# Side-chain swaps in a minibinder against an OsmC family peroxiredoxin

A tryptophan on a β-strand was the most distinctive residue of this site, on an OsmC family peroxiredoxin from the Bacteroidota/Chlorobiota group. A 91-residue minibinder was modelled against it and the surrounding strands. All structures and outcomes here were computed, with effects judged at the predicted interface, and none was measured.

Target sequence: MGRVAVTLKKQEADFHFRAFNKDGLFIDIDDATAYDDGKGNGVGPMQLLVMAIGGCSGVDVVSILKKGRQNIDEFNIEVSGWKPDGVSPSIFNQIDVTFHFKGDLEEARVRRAIDLSIGKYCSVARTLEKSAQIAYSFTINGDAFEGTELAAQ

Starting binder: SSEERKRKLRRIAYNLAKALKEYAEESIEKGIEEFEKLARKELKKLGVDDEIIEKQLEEAKEAILNHKGPITMGVAIRISSKFIRKVEKDN

Structure prediction before any mutation:
């Protein structure tokens, strides 16, 4: 059975929630705009969506490259989502994922790993692509590569 | 070698993207300025004719100005990579 369930417990601050999985691991959620200094006690709800696609695809990419005996020295992911102006509620219509690698890595293997994730196995990407166009780019040791353009079939 | 040139061009594309993204946080005009400055510097070193550089910079500037939303690293990479591809096609 494929149920994913979490529990959110409101904390003392007005908009601060702590969200738990079944094992008691947690993340703090808050509304930074409610604070005079622009800081809250947690990440924003829309930030969680971009964190989710970064984390989901990142796990896939690490798993695939490890199976291919590729060794990653450093791996960082930047994700941003864009919400168009003048719409309420505003939702993401574009999401950009940039994967940054250092290591002895082949472009073709890295590209295939990302394609298999972003284009197929990443459940968060499959979920979010219903509302947003998802694109990726990557770097290897400071060399930039555009994401694969899927054939228009 | 042809492979060494391709590697240099991908490095230039990355550095252009970084400059664009970083300075566009200040203003889009500053992002364009720094993109153009770095492009001229690096492509002249590779022997690209100034006329080709300036033609393609005008197209890149238009792409940057017409982009809706923030200049993310991914957007910047796509813009810089397309710019480099077009420069090399004309070279």
């Amino acid at each position: 059975m494929g149920r994913v369930a979490v529990t959110l417990k409101k904390q003392e601050a007005d908009f601060h929630f702590r969200a738990f999985n079944k094992d008691g691991l947690f993340i703090d959620i808050d509304d930074a705009t409610a604070y005079d200094d622009g800081k809250g006690n947690g990440v924003g709800p829309m930030q969680l969506l971009v964190m989710a696609i970064g984390g989901c695809s990142g796990v896939d990419v690490v798993s695939i490259l490890k199976k291919g005996r590729q060794n990653i020295d450093e791996f960082n992911i930047e994700v941003s989502g864009w919400k168009p102006d003048g719409v309420s509620p505003s939702i993401f219509n574009q999401i950009d994922v940039t994967f940054h690698f250092k290591g002895d890595l082949e472009e073709a293997r890295v590209r295939r790993a990302i394609d298999l994730s972003i284009g197929k196995y990443c459940s968060v990407a499959r979920t979010l692509e219903k509302s947003a166009q998802i694109a990726y780019s990557f770097t290897i040791n400071g060399d930039a590569f555009e994401g694969t353009e899927l054939a228009a079939q | 070698s042809s492979e060494e040139r391709k590697r240099k061009l991908r490095r230039i594309a990355y550095n252009l993207a970084k400059a664009l993204k970083e300075y566009a946080e200040e203003s889009i005009e500053k992002g364009i300025e720094e993109f153009e400055k770095l492009a001229r510097k690096e492509l002249k070193k590779l022997g690209v004719d100034d006329e080709i550089i300036e033609k393609q910079l005008e197209e890149a500037k238009e792409a940057i100005l017409n982009h809706k939303g923030p200049i993310t690293m991914g957007v910047a990479i796509r813009i810089s990579s397309k710019f480099i591809r077009k420069v090399e096609k004309d070279n």

Every swap was made in the binder, and each variant was compared with its parent, the best design up to that point.

## p.Gly74Pro

Gly74, in binder helix 4, made a backbone hydrogen bond to the target's Thr98. The predicted affinity conferred by p.Gly74Pro trailed that of the parent, and the variant had no reliable pose. Proline lacks an amide hydrogen and restricts the backbone, so it may have disturbed that bond or the helix.

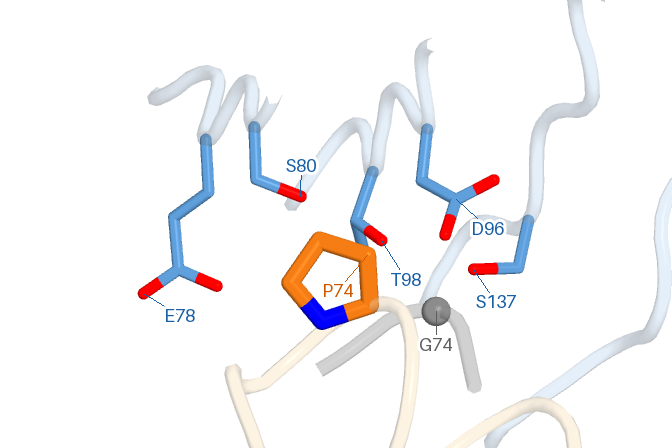
The p.Gly74Pro site near target Asp96, Thr98 and Ser137, with the old side chain in gray, the new one in orange and target residues in blue. The close-ups each come from a single predicted structure, whose polar contacts are dashed; the description keeps to bonds found in a majority of the models.

## p.Gly74Met and p.Ile77Val

This variant replaced Gly74, the partner of target Thr98, and shortened Ile77, which rested against target Ser137 and Ala144. With both swaps, the complex was predicted to stay about as strong as before. Its placement was uncertain, however, so the tie said little about either side chain. The parent was kept.

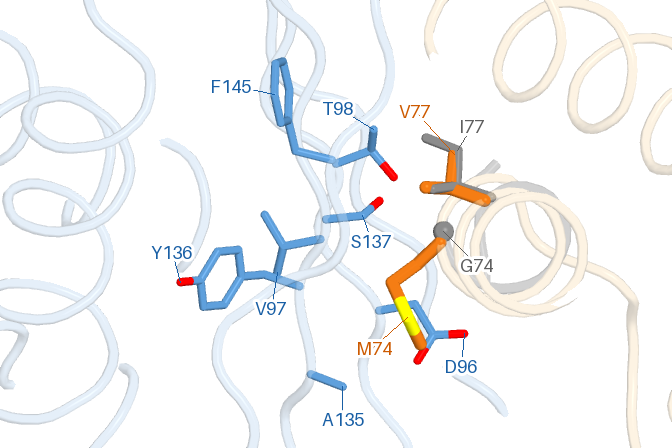
The p.Gly74Met and p.Ile77Val sites, with target Asp96 to Thr98 and Ala135 to Ser137.

## p.Arg10Lys

Arg10, in binder helix 1, lay against target Asp143 and Phe145 and shared a backbone-to-backbone hydrogen bond with Ala144. The swap to lysine had essentially no effect on predicted binding and was not adopted. All three contacts survived, suggesting that another long, positive side chain could do arginine's job.

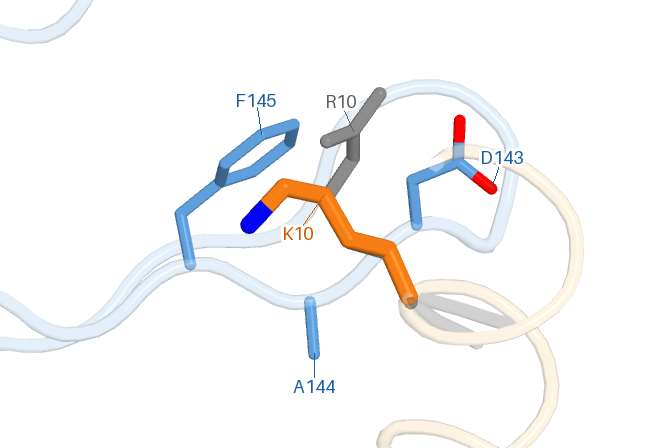
The p.Arg10Lys site beside target Asp143, Ala144 and Phe145.

## p.Tyr14Ile and p.Arg85Ala

Binder Tyr14 covered target Thr139 and Gly142, while Arg85 in helix 4 formed a salt bridge with target Glu146. In the double variant, the binder's modelled hold was weaker, and no dependable pose emerged. Losing the broad ring, the charge pair or both could have been responsible.

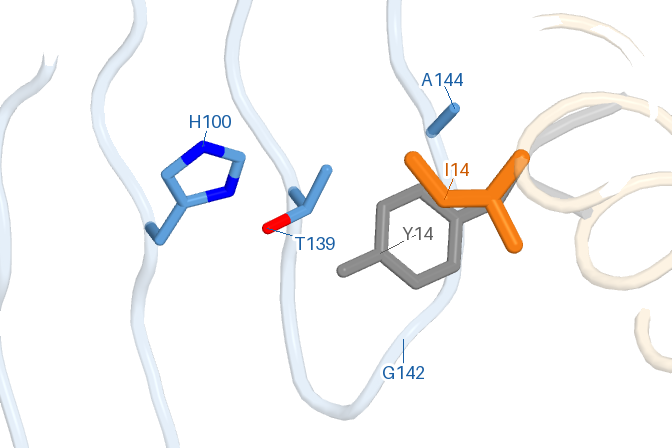
The p.Tyr14Ile site with target His100, Thr139, Gly142 and Ala144.

## p.Arg10Phe

Here a phenyl ring replaced the arginine that touched target Asp143, Ala144 and Phe145. The predicted affinity conferred by p.Arg10Phe exceeded that of the parent, and this variant became the new parent.

Phe10 kept the backbone bond to Ala144 and the contact with Phe145, a plausible nonpolar partner, but left Asp143. Binder Lys6 gained a salt bridge to target Glu107, and binder Ser81 gained hydrogen bonds to the backbone of target Ala144 and Phe145. The bonds from binder Thr72 to target Asp96 and from Gly74 to Thr98 were lost. The benefit may therefore have come partly from adjustments beyond the ring.

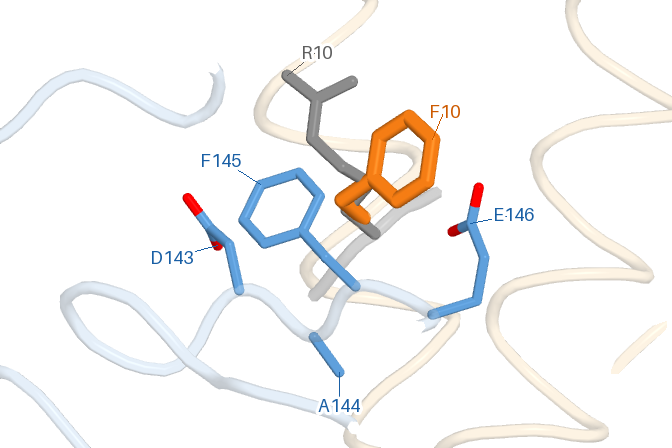
The p.Arg10Phe site with target Asp143 to Glu146.

## p.Ile77Glu and p.Arg78Tyr

Binder Ile77 sat on target Ser137 and Ala144, and its neighbor Arg78 paired with target Asp96 and touched Ala135. Owing to these two swaps, the predicted complex weakened greatly and could not be placed with confidence. Glutamate probably put a poorly compensated charge on an already acidic surface, while tyrosine could not keep the salt bridge. Their separate costs were unknown.

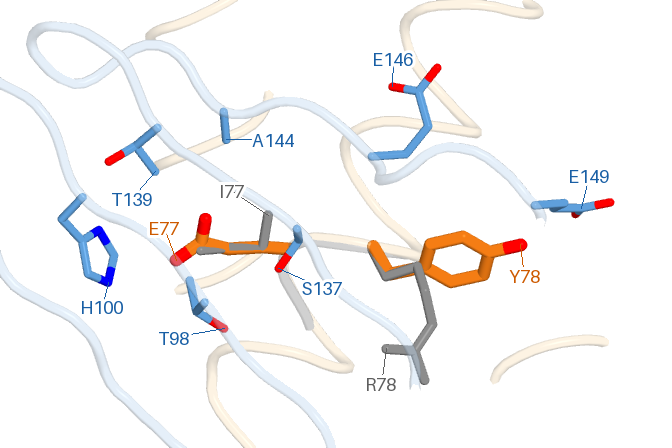
The p.Ile77Glu and p.Arg78Tyr variant laid onto the parent's pose, near target Thr98, Ser137, Ala144 and Glu146.

## p.Gly74Val and p.Arg78His

In this parent, the backbone of Gly74 was hydrogen-bonded to target Ser137, and Arg78 still met target Asp96 and Ala135. Together, p.Gly74Val and p.Arg78His improved predicted binding, and both were carried forward.

The binder shifted. Val74 nestled among target Asp96, Val97, Ala135 and Tyr136, while His78 hydrogen-bonded to target Glu146 and touched Leu150. Binder Thr72 regained its bond to Asp96 and reached target Ser80, and Phe10 met Asp143, but the recently gained Lys6 and Ser81 bonds disappeared. Valine plausibly filled space that glycine had left empty, though neither swap was tested alone.

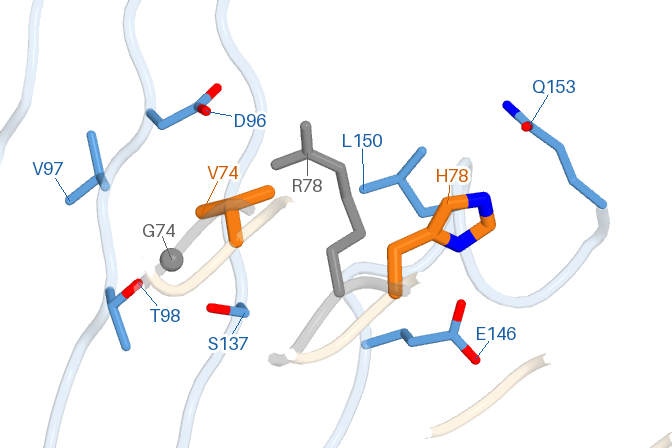
The p.Gly74Val and p.Arg78His sites with target Asp96, Val97, Glu146 and Leu150.

## p.Phe10Arg and p.Ser81Phe

Binder Phe10 contacted target Asp143 and Phe145 and held the Ala144 backbone bond, while Ser81 in helix 4 touched target Glu146. In the variant with both swaps, the predicted hold was about unchanged, so the parent stood.

Phe81 spanned Ala144 and Glu146, but Arg10 retained only Phe145. Binder Arg11 lost its bond to the backbone of target Asn141, Thr72 left Ser80, and Val74 left Val97. The added surface may have been offset by poorer seating elsewhere.

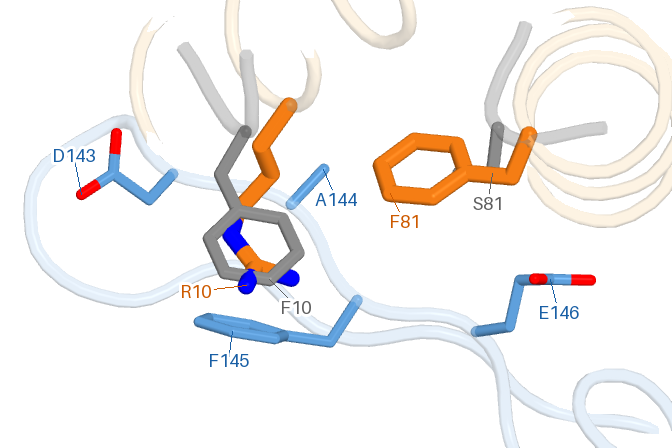
The p.Phe10Arg and p.Ser81Phe variant at target Asp143 to Glu146.

## p.Ala13Thr

Ala13, in binder helix 1, only grazed target Ala144. The predicted affinity conferred by p.Ala13Thr roughly equalled that of the parent, which was retained. The larger threonine reached Ala144 properly and binder Lys21 gained a salt bridge with target Glu78, but His78 of the binder lost target Leu150. The extra contacts brought no evident net benefit.

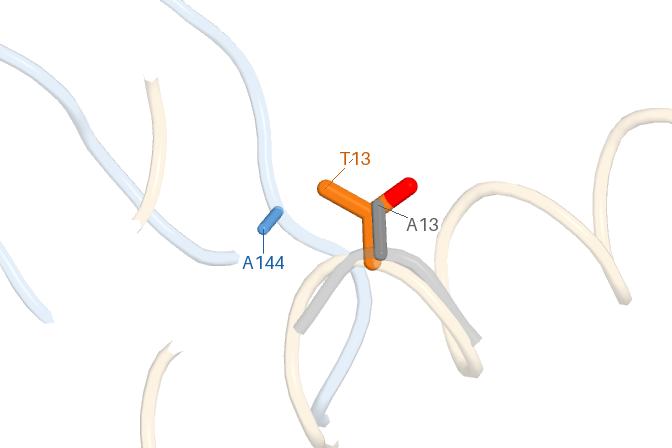
The p.Ala13Thr site facing target Ala144.

## p.Arg11Leu and p.Thr72Tyr

Binder Arg11 formed a salt bridge with target Asp143, bonded to the Asn141 backbone and lay against Gly142. Thr72, in the loop before helix 4, touched target Ser80 and hydrogen-bonded to Asp96. With these swaps, the modelled complex weakened sharply and had no trustworthy pose. Leucine could supply neither of arginine's polar interactions, and tyrosine may have been too long for threonine's place. Either could explain the loss.

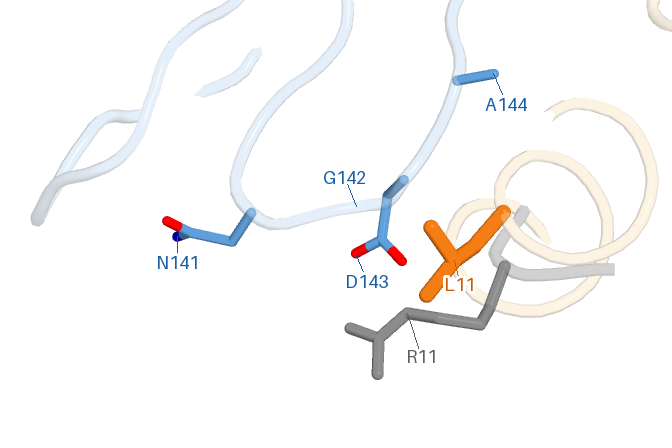
The p.Arg11Leu site laid onto the parent's pose, with target Asn141 to Ala144.

## p.Val74Tyr and p.His78Lys

Binder Val74 fitted against target Asp96, Val97, Ala135 and Tyr136, and His78 engaged target Glu146 and Leu150. This pair of swaps weakened predicted binding by a large margin.

Tyr74 lost Val97 but added Ser137 and a backbone bond to Thr98, and binder Tyr14 reached target Asp143. Lys78 scarcely met Glu146, despite their opposite charges. The loss of histidine's contacts or an awkward fit of the bulky ring may have outweighed the additions.

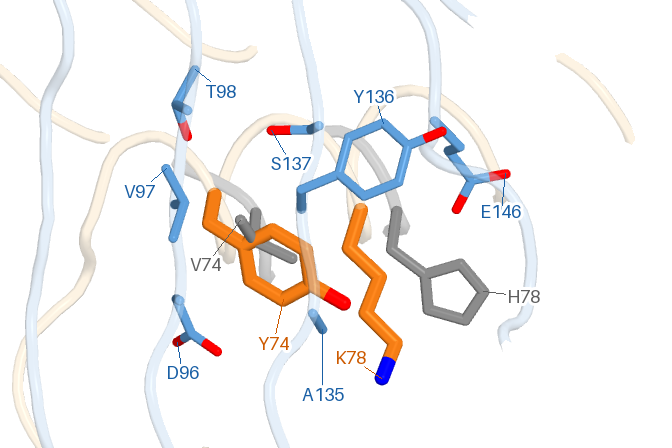
The p.Val74Tyr and p.His78Lys sites with target Asp96 to Thr98, Ala135 to Ser137 and Glu146.

## p.Leu38Thr

Leu38, in binder helix 2, had no consistent contact with the target. In the p.Leu38Thr variant, the computed hold was much the same, and the swap was left behind. Threonine also stayed clear of the target, as would fit a position outside the interface, although binder His78 lost its contact with target Leu150.

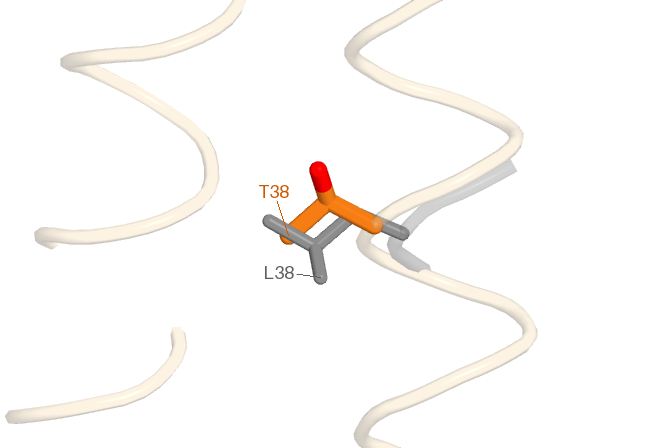
The p.Leu38Thr site, with no target residue close enough to be drawn.

## p.Phe10Tyr and p.Ala13Ser

These swaps each added a hydroxyl, one to Phe10, which met target Asp143, Ala144 and Phe145, and one to Ala13, which brushed Ala144. The predicted affinity they conferred trailed that of the parent. Tyr10 kept Asp143 and Phe145 but lost the Ala144 backbone bond, and Ser13 made no lasting contact. The hydroxyls may have given up water without finding partners, but their effects could not be separated.

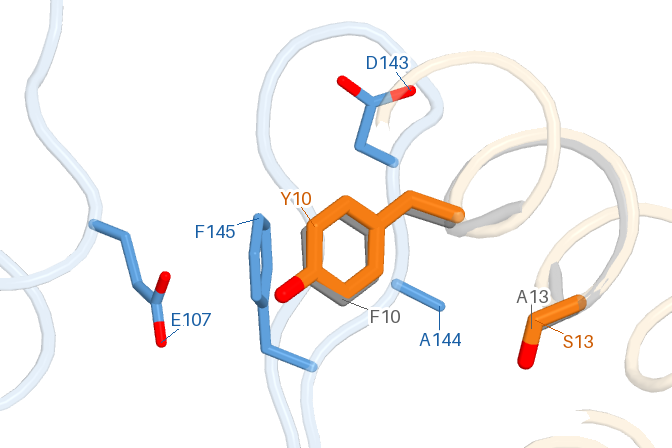
The p.Phe10Tyr and p.Ala13Ser variant near target Glu107, Asp143, Ala144 and Phe145.

## p.Phe10Arg and p.Ser81Met

Arginine again replaced Phe10 opposite target Asp143 to Phe145, and methionine replaced Ser81 beside target Glu146. Owing to this pair, the predicted complex strengthened greatly, and the variant became the parent.

Arg10 kept all of phenylalanine's contacts, Met81 lay against Glu146, and binder Ile77 lost a contact with that glutamate. These changes hardly explained so large a gain. However, the earlier p.Phe10Arg and p.Ser81Phe variant differed only at position 81 and merely tied with the same parent. Alongside Arg10, methionine was thus favored over phenylalanine, perhaps because its flexible chain fitted without unseating other residues.

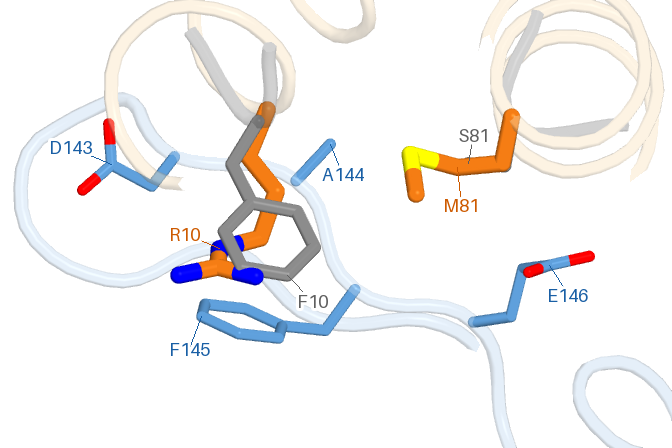
The p.Phe10Arg and p.Ser81Met variant at target Asp143 to Glu146.

## p.Arg10Tyr

The restored Arg10 rested on target Asp143 and Phe145, with its backbone bonded to Ala144. The swap to tyrosine weakened predicted binding severely and was dropped.

Tyr10 kept all those contacts and binder Ile77 regained target Glu146, so the contacts did not explain the fall. Removing a positive charge near Asp143 may have mattered, but uncharged phenylalanine had outperformed arginine in the starting design. The surrounding swaps or tyrosine's hydroxyl probably played a part.

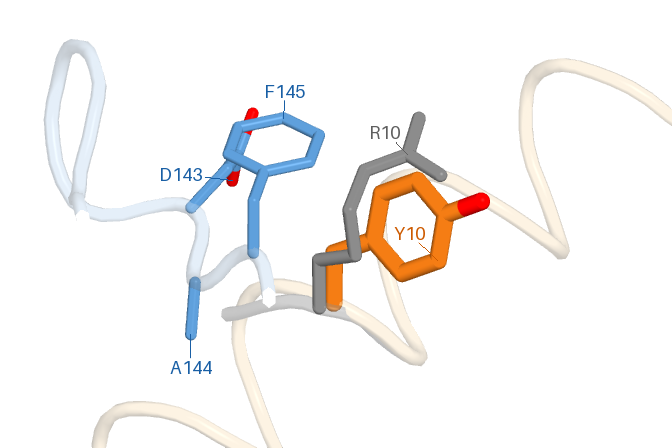
The p.Arg10Tyr site beside target Asp143, Ala144 and Phe145.

## The resulting design

The best design carried p.Gly74Val, p.Arg78His and p.Ser81Met, with position 10 back at arginine. It was predicted to bind far better than the starting design, and its interface was modelled with confidence.

Final binder: SSEERKRKLRRIAYNLAKALKEYAEESIEKGIEEFEKLARKELKKLGVDDEIIEKQLEEAKEAILNHKGPITMVVAIHISMKFIRKVEKDN

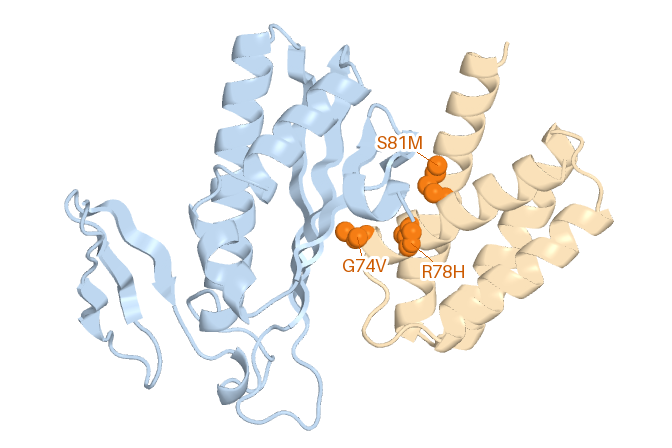
The whole final complex, with the target in pale blue, the binder in pale orange and side chains that differ from the start as orange spheres.

## What this target wants from a binder

In helix 1, the predictions favored Arg10 against target Asp143 and Phe145, with a backbone bond to Ala144. Lysine and phenylalanine also served in the starting background. They favored keeping positive Arg11 for Asp143 and Asn141, and aromatic Tyr14 over His100, Thr139, Gly142 and Ala144, although both were changed only in double swaps.

Around helix 4, the favored arrangement had small, polar Thr72 at target Asp96, compact Val74 among the strands and nonpolar Ile77 on Ser137 and Ala144. Hydrogen-bonding His78, flexible Met81 and positive Arg85 converged on target Glu146. Binder Pro70 on target Trp82 and Met73 on Thr98 completed the interface but were never varied.

The predictions argued most directly against tyrosine at binder position 10 and proline at 74. They also disfavored paired swaps that removed the Arg11 or Arg85 salt bridge, put an acid at 77, or placed tyrosine at 72, 74 or 78.